The target was the probable cyclase otaY from Aspergillus niger, possibly just one domain of it: MDLKSRAETFLTTIVNRRETASIEHYLHPDAQFKHNDLPSMSTAELLAFWPQVLDESPDFRVQILATIAEGLRVWVYSRVEGRLGKGVMDDVHMLEFDGNGLLIRSRGIQREVVEEMEK

The starting binder was a nanobody: QVQLVESGGGLVQAGGSLRLSCAASGFTSKNSAEAWFRRAPGKEREFVAYISHNDASIEYTDSVKGRFTISRDHAKNTVSLQMNSLRPEDTAVYYCAKTLWGFFFGSDYWGQGTRVTVSA

The site combined a hydrophobic pocket, lined by target residues such as L11, F33, F60 and V80, with polar groups at target H35, R83, K86 and Q110. The nanobody reached in with its third binding loop, CDR3, while its framework and other loops rested around target P39 and F49. Residues are numbered sequentially along each chain, without an antibody numbering scheme.

All the structures and outcomes here were computed, and none was measured. Each mutant was built on the running best, initially the starting nanobody, and compared with it.

## Mutant 1: L100->T and S107->Y

The first substitutions both lay in CDR3, where the backbone of L100 had hydrogen-bonded to target R83 and S107 had rested against target K86. Predicted binding was weaker, so the starting design stayed. The mutant could not be placed reliably on the target, which left no contacts to explain the result.

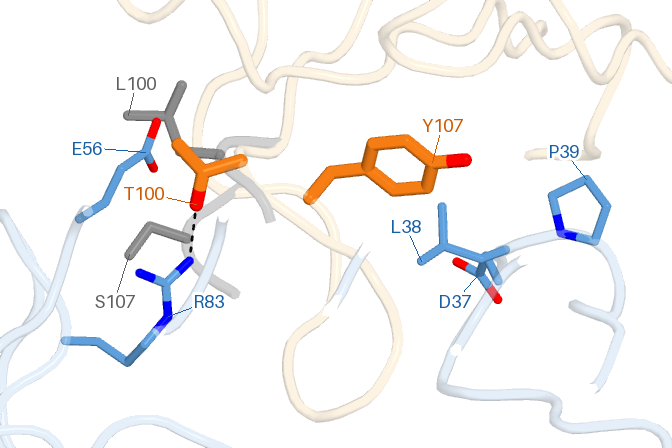
L100->T and S107->Y near target D37, L38, P39, E56 and R83, with the old binder overlaid on the new pose, old side chains in gray, new ones in orange and target residues in blue. Here and below, any dashes link polar atoms that lie close in one sampled model; the text counts only contacts that most of the models share.

## Mutant 2: H53->W and W101->Y

In CDR2, H53 had touched target E45 and F49, and in CDR3, W101 had lain against target H35 and M41. Computed binding went up, and this mutant became the running best. W53 kept the contact with target F49, while Y101 reached target V53 and E56 and hydrogen-bonded to S57. Either the broader ring at 53 or the new hydrogen bond could have helped.

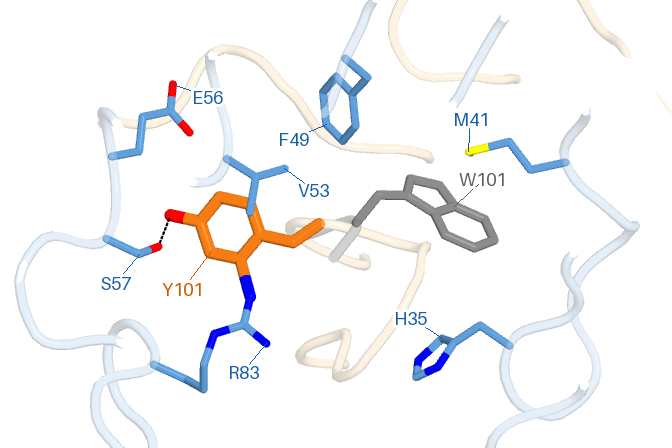
W101->Y among target H35, M41, V53, E56 and S57.

## Mutant 3: K30->S and G102->I

K30 in CDR1 had only grazed target E56, and G102 in CDR3 had made faint contact with target H35, M41 and F49. Predicted affinity rose sharply, and both substitutions were carried forward.

S30 merely brushed target Q52, but I102 settled against target W50, V53, L54 and F60, and its neighbor Y101 moved onto target H35 and M41. Covering that hydrophobic patch, where glycine had offered no side chain, was the likeliest source of the gain, although I102 was not tested alone.

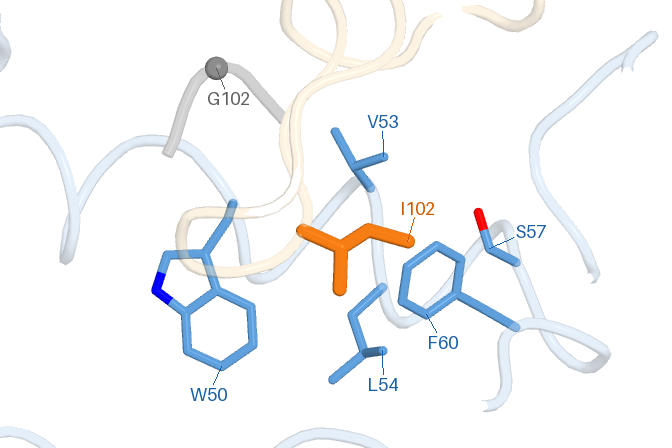
G102->I with target W50, V53, L54 and F60, the old binder overlaid on the new pose.

## Mutant 4: F103->G and F104->L

Both CDR3 rings had sat in the pocket, F103 against target residues including F10, I23 and W50, and F104 against others including F33, H93 and L95. The mutant ranked about the same and was not kept. G103 made little contact, while L104 met target F10, F33, L46 and H93. The leucine may have offset the missing ring, but the contacts did not really explain why losing so much packing cost so little.

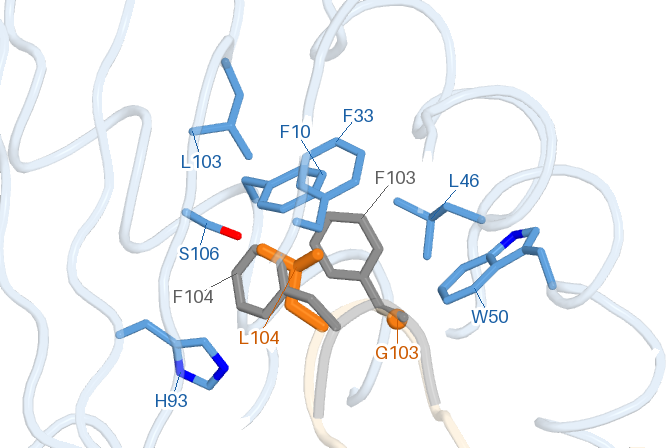
F103->G and F104->L among target F10, F33, L46, W50 and H93.

## Mutant 5: Y50->M and G106->T

Y50 in CDR2 had leaned on target P39, and G106 in CDR3 had made backbone hydrogen bonds to target R83 and Q110. Here computed binding went down. Those contacts survived, and T106 even added hydrogen bonds to target H35 and Q110, but binder N31 lost its bonds to target F49 and Q52. A branched side chain at 106 may have shifted the binder, or methionine may have suited the proline less than a flat ring did.

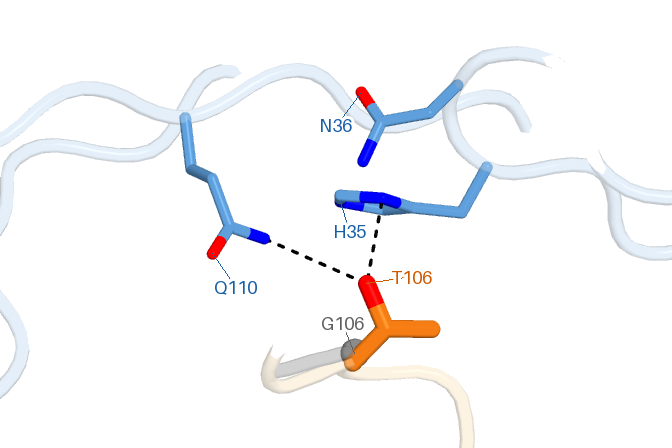
G106->T beside target H35, N36 and Q110.

## Mutant 6: W53->A and G106->V

W53 had covered target A48 and F49, while G106 had held target R83 and Q110 through its backbone. This pair ranked lower. A53 still touched target F49, and V106 kept the backbone bonds and met target H35, yet binder N31 again lost its bond to target F49. The resemblance to the threonine mutant suggested crowding at 106, though the missing tryptophan could also have mattered.

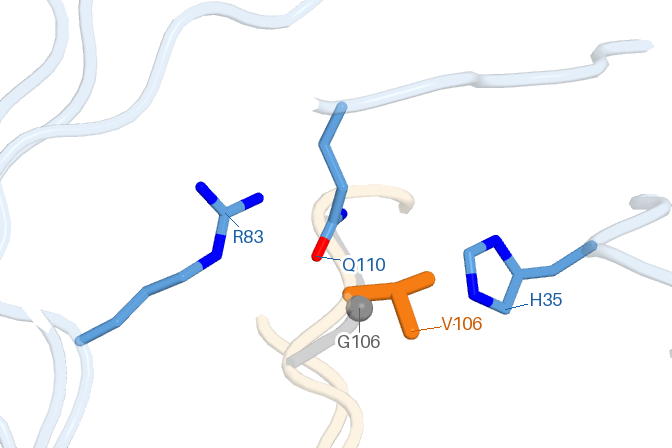
G106->V with target H35, R83 and Q110.

## Mutant 7: T99->V and F104->L

Near the base of CDR3, T99 had touched target L38. Further along, F104 had contacted target L11, F33, H93, L95, L103 and S106. Predicted binding was slightly stronger, making this the running best.

V99 stayed on target L38, while L104 lay against target F33, L46 and H93, with a backbone hydrogen bond to that histidine. Trading a hydroxyl for a methyl beside the target's leucine plausibly helped, as might a more adaptable side chain at 104.

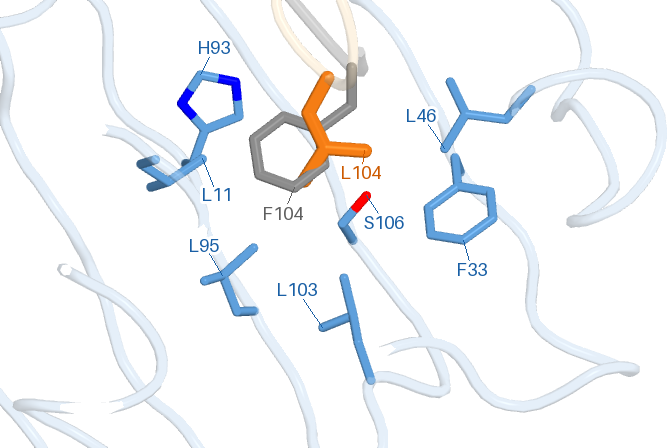
F104->L surrounded by target L11, F33, L46, H93 and L95.

## Mutant 8: I102->F and G106->F

I102 had occupied the patch formed by target W50, V53, L54 and F60, and G106 had bonded to target R83 and Q110. With both changed, predicted affinity fell. F102 gave up target W50 and L54 for S57 and R83, while F106 spread across target H35, G108, I109 and Q110. The rings found new contacts, but their bulk probably disturbed the loop's fit.

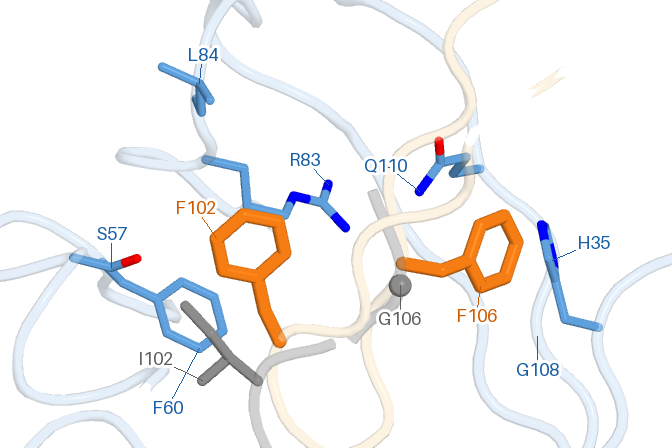
I102->F and G106->F near target H35, S57, F60, R83 and Q110.

## Mutant 9: W53->G and A56->G

Within CDR2, W53 had rested on target A48 and F49, whereas A56 had no lasting contact. Computed binding hardly moved, and the running best stood. G53 only skimmed target F49, but binder Y50 and S52 gained hydrogen bonds to target E45, perhaps in compensation. The tryptophan thus looked dispensable, which pointed toward V106 as the trouble in mutant 6.

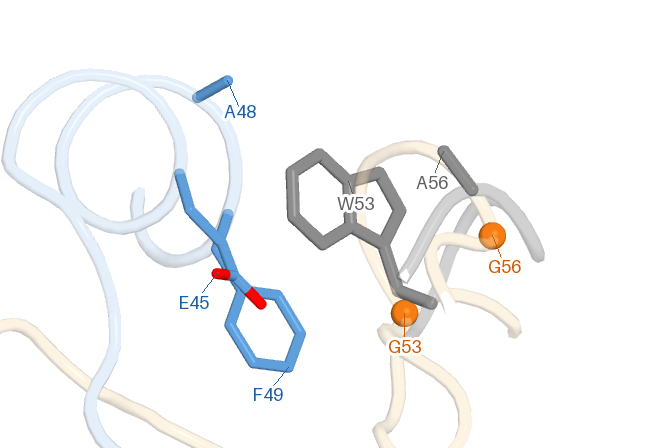
W53->G and A56->G with target E45, A48 and F49.

## Mutant 10: Y101->V and F105->Q

Y101 had lain across target H35, M41 and F49. F105, also in CDR3, had nestled among target L11, F60, V62, V80, D91 and H93. Predicted binding was far weaker. V101 lost target H35, and Q105 left the hydrophobic residues, hydrogen-bonding to target D91 and the backbone of I109. Those bonds apparently could not repay the loss of aromatic packing at one or both positions.

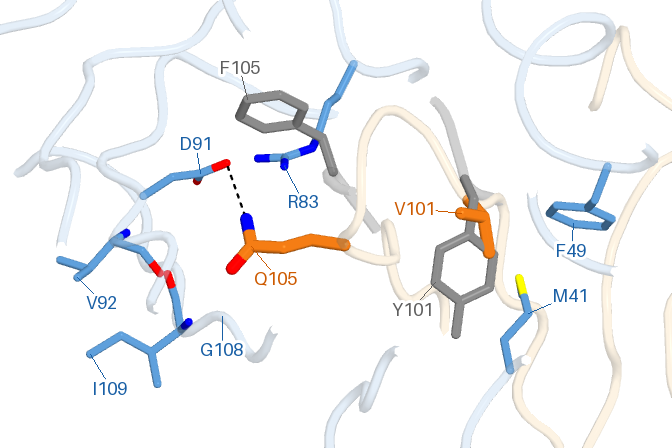
Y101->V and F105->Q among target M41, F49, D91, G108 and I109.

## Mutant 11: F103->I and Y109->W

F103 had contacted target F10, L11, V15, I23, L27, L46 and W50. At the end of CDR3, Y109 had touched target L84 and K86 and hydrogen-bonded to the L84 backbone. The mutant ranked lower. I103 reached less of the pocket, and W109 lay along target L84, G85 and K86 without the hydrogen bond. Since even glycine had been tolerated at 103, the lost tyrosine hydroxyl was a reasonable suspect.

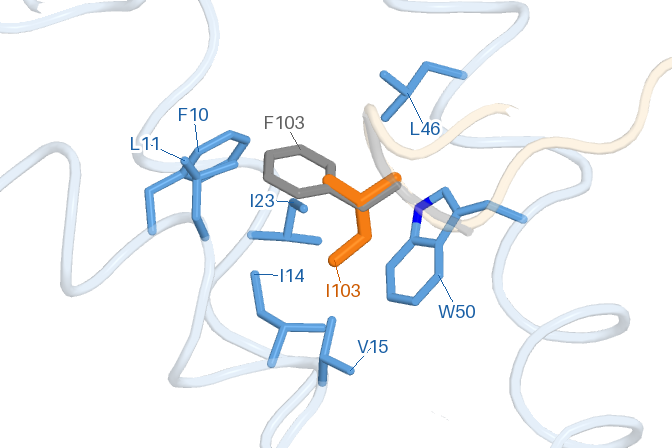
F103->I amid target F10, L11, I14, I23 and W50.

## Mutant 12: S30->L and I102->W

S30 had scarcely reached target Q52, while I102 had fitted against target W50, V53, L54 and F60. Computed binding went down. L30 found no stable partner, and W102 lay on a different surface altogether, at target H35, L38, P39 and M41. Like phenylalanine, tryptophan was probably too large for the space that isoleucine had filled.

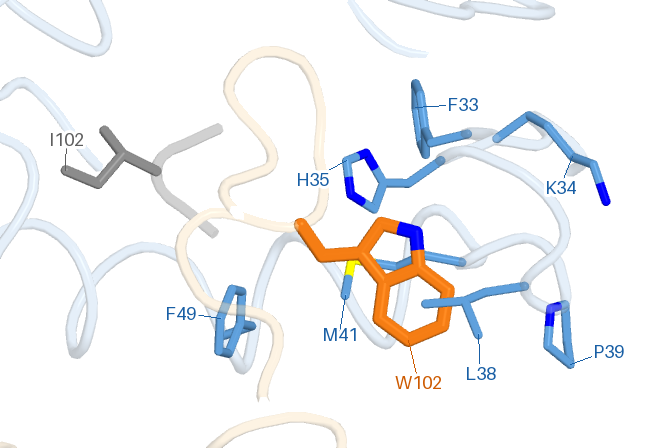
I102->W with target H35, L38, P39 and M41, the old binder overlaid on the new pose.

## Mutant 13: W53->H and D108->M

W53 had sat on target A48 and F49, and D108 in CDR3 had hydrogen-bonded to target H35 and N36. Predicted affinity was essentially unchanged, and neither substitution was kept. H53 added contact with target E45. M108 packed against target H35, N36 and L38 and retained a backbone bond to target K86, so nonpolar contact may have stood in for the aspartate's hydrogen bonds.

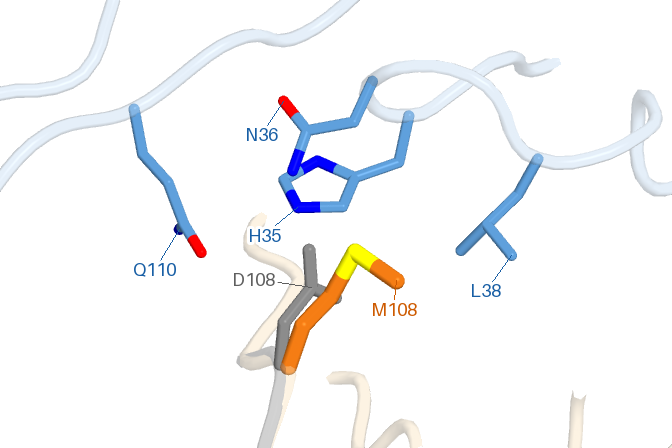
D108->M beside target H35, N36, L38 and Q110.

## Mutant 14: Y101->L and F105->S

Y101 had covered target H35, M41 and F49, and F105 had filled the region around target L11, F60, V62 and V80. Predicted affinity fell steeply. L101 preserved the tyrosine's partners, whereas S105 exchanged hydrophobic packing for hydrogen bonds to target D91 and H93. Taken with mutant 10, this suggested that a polar residue at 105 was the main cost.

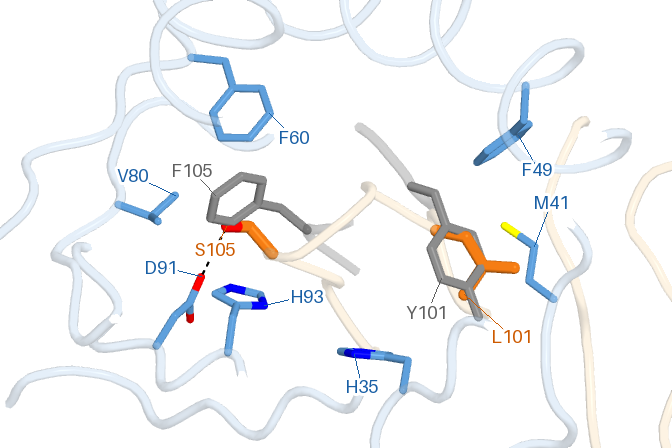
Y101->L and F105->S with target H35, M41, F49, F60, D91 and H93.

## Mutant 15: S30->H and F103->Y

S30 had been at the edge of the interface near target Q52, and F103 had been in the pocket between target F10, I23 and W50. The ranking held about level, so the running best remained. H30 just grazed target E56. Y103 hydrogen-bonded to the backbone of target F10 but lost target L27, L46 and W50, which may have been an even trade.

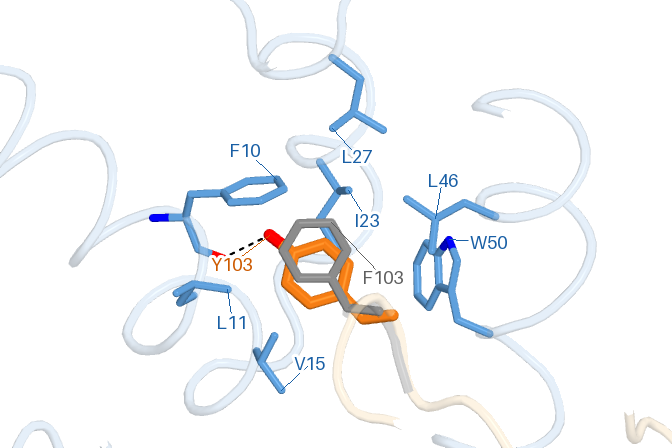
F103->Y among target F10, L11, V15, I23 and W50.

## Mutant 16: G106->D and Y109->D

The backbone of G106 had bonded to target R83 and Q110, and Y109 had held target L84 and K86. This mutant ranked far lower. D106 pressed on target H35 and lost the bond to R83. D109 formed a salt bridge with target K86 but let go of L84. One charge pair probably could not replace those anchors, and fitting a carboxylate into the glycine's place may have added a penalty.

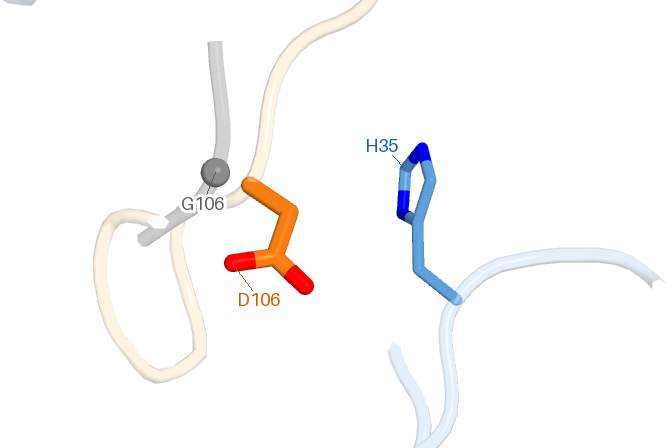
G106->D next to target H35.

## Mutant 17: E59->R and Y101->F

E59 in CDR2 had touched target P39, and Y101 had rested on target H35, M41 and F49. Computed binding stayed much the same, and the pair was not carried forward. Both new residues kept those partners, and R59 added a hydrogen bond to the backbone of target S40. In this arrangement of the loop, the hydroxyl at 101 seemed to matter little.

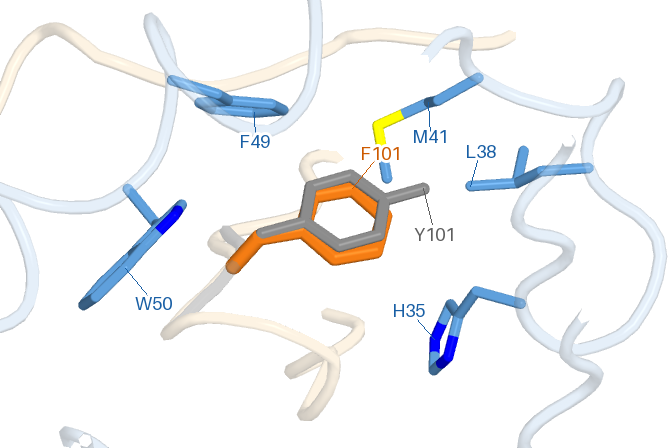
Y101->F against target H35, M41 and F49.

## Mutant 18: F103->L and D108->I

F103 had spanned the pocket from target F10 to L46 and W50, while D108 had hydrogen-bonded to target H35 and N36. Predicted binding was about as strong as before, leaving the running best in place. L103 retained most of the ring's partners, and I108 lay against target H35, N36 and L38, as methionine had. Both positions appeared to accept these aliphatic side chains.

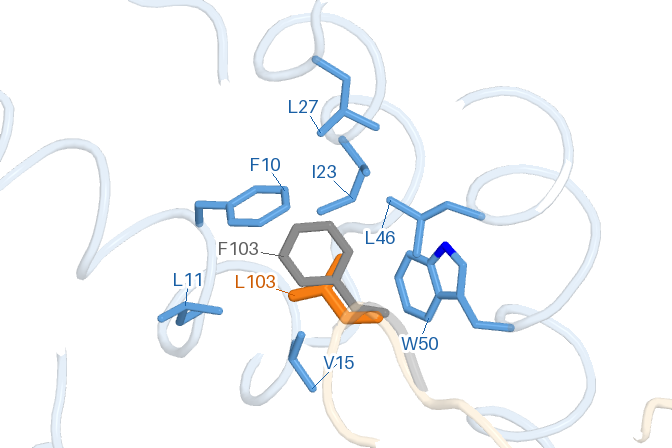
F103->L with target F10, L11, V15, I23 and W50.

## The overall best

The best design was mutant 7, which carried K30->S, H53->W, T99->V, W101->Y, G102->I and F104->L. It ranked far higher than the start, and its interface was predicted with moderate confidence.

Its sequence was: QVQLVESGGGLVQAGGSLRLSCAASGFTSSNSAEAWFRRAPGKEREFVAYISWNDASIEYTDSVKGRFTISRDHAKNTVSLQMNSLRPEDTAVYYCAKVLYIFLFGSDYWGQGTRVTVSA

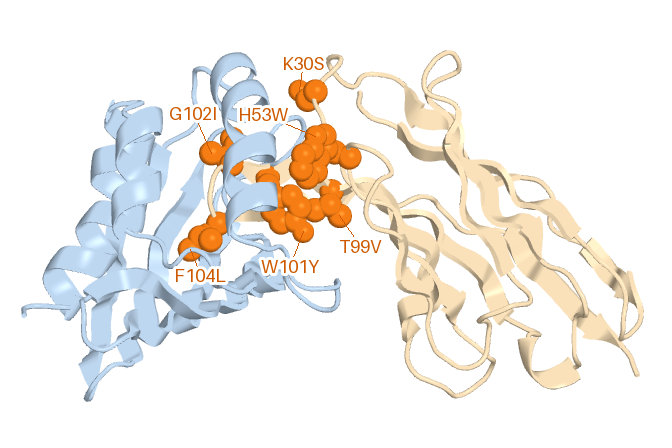
The whole final complex, with the target in pale blue, the binder in pale orange and the side chains that differ from the start as orange spheres.

## What the predictions favored

Because substitutions always came in pairs, the preferences of single positions remained inferences. CDR3 carried the interface, and the predictions favored a medium-sized aliphatic residue, isoleucine, at binder 102 against target W50, V53, L54 and F60. They also favored phenylalanine at binder 105 against target L11, F60, V62 and V80. Beyond that, they preferred glycine at binder 106, with its backbone bonded to target R83 and Q110, and tyrosine at binder 109, bonded to the backbone of target L84.

Other binder positions were more forgiving. Tyrosine or phenylalanine served at 101, and valine at 99 with leucine at 104 gave a slight predicted gain. Positions 30, 53, 59 and 108 tolerated quite different side chains, as did 103 despite its extensive packing.

The changes to avoid were bulky rings at binder 102, polar residues at 105, any of the side chains tried at 106, and replacement of the tyrosine at 109. Several of these made new hydrogen bonds or a salt bridge and still ranked lower. For this target, the predictions favored hydrophobic side chains sized to their space, on a loop that kept its backbone hydrogen bonds.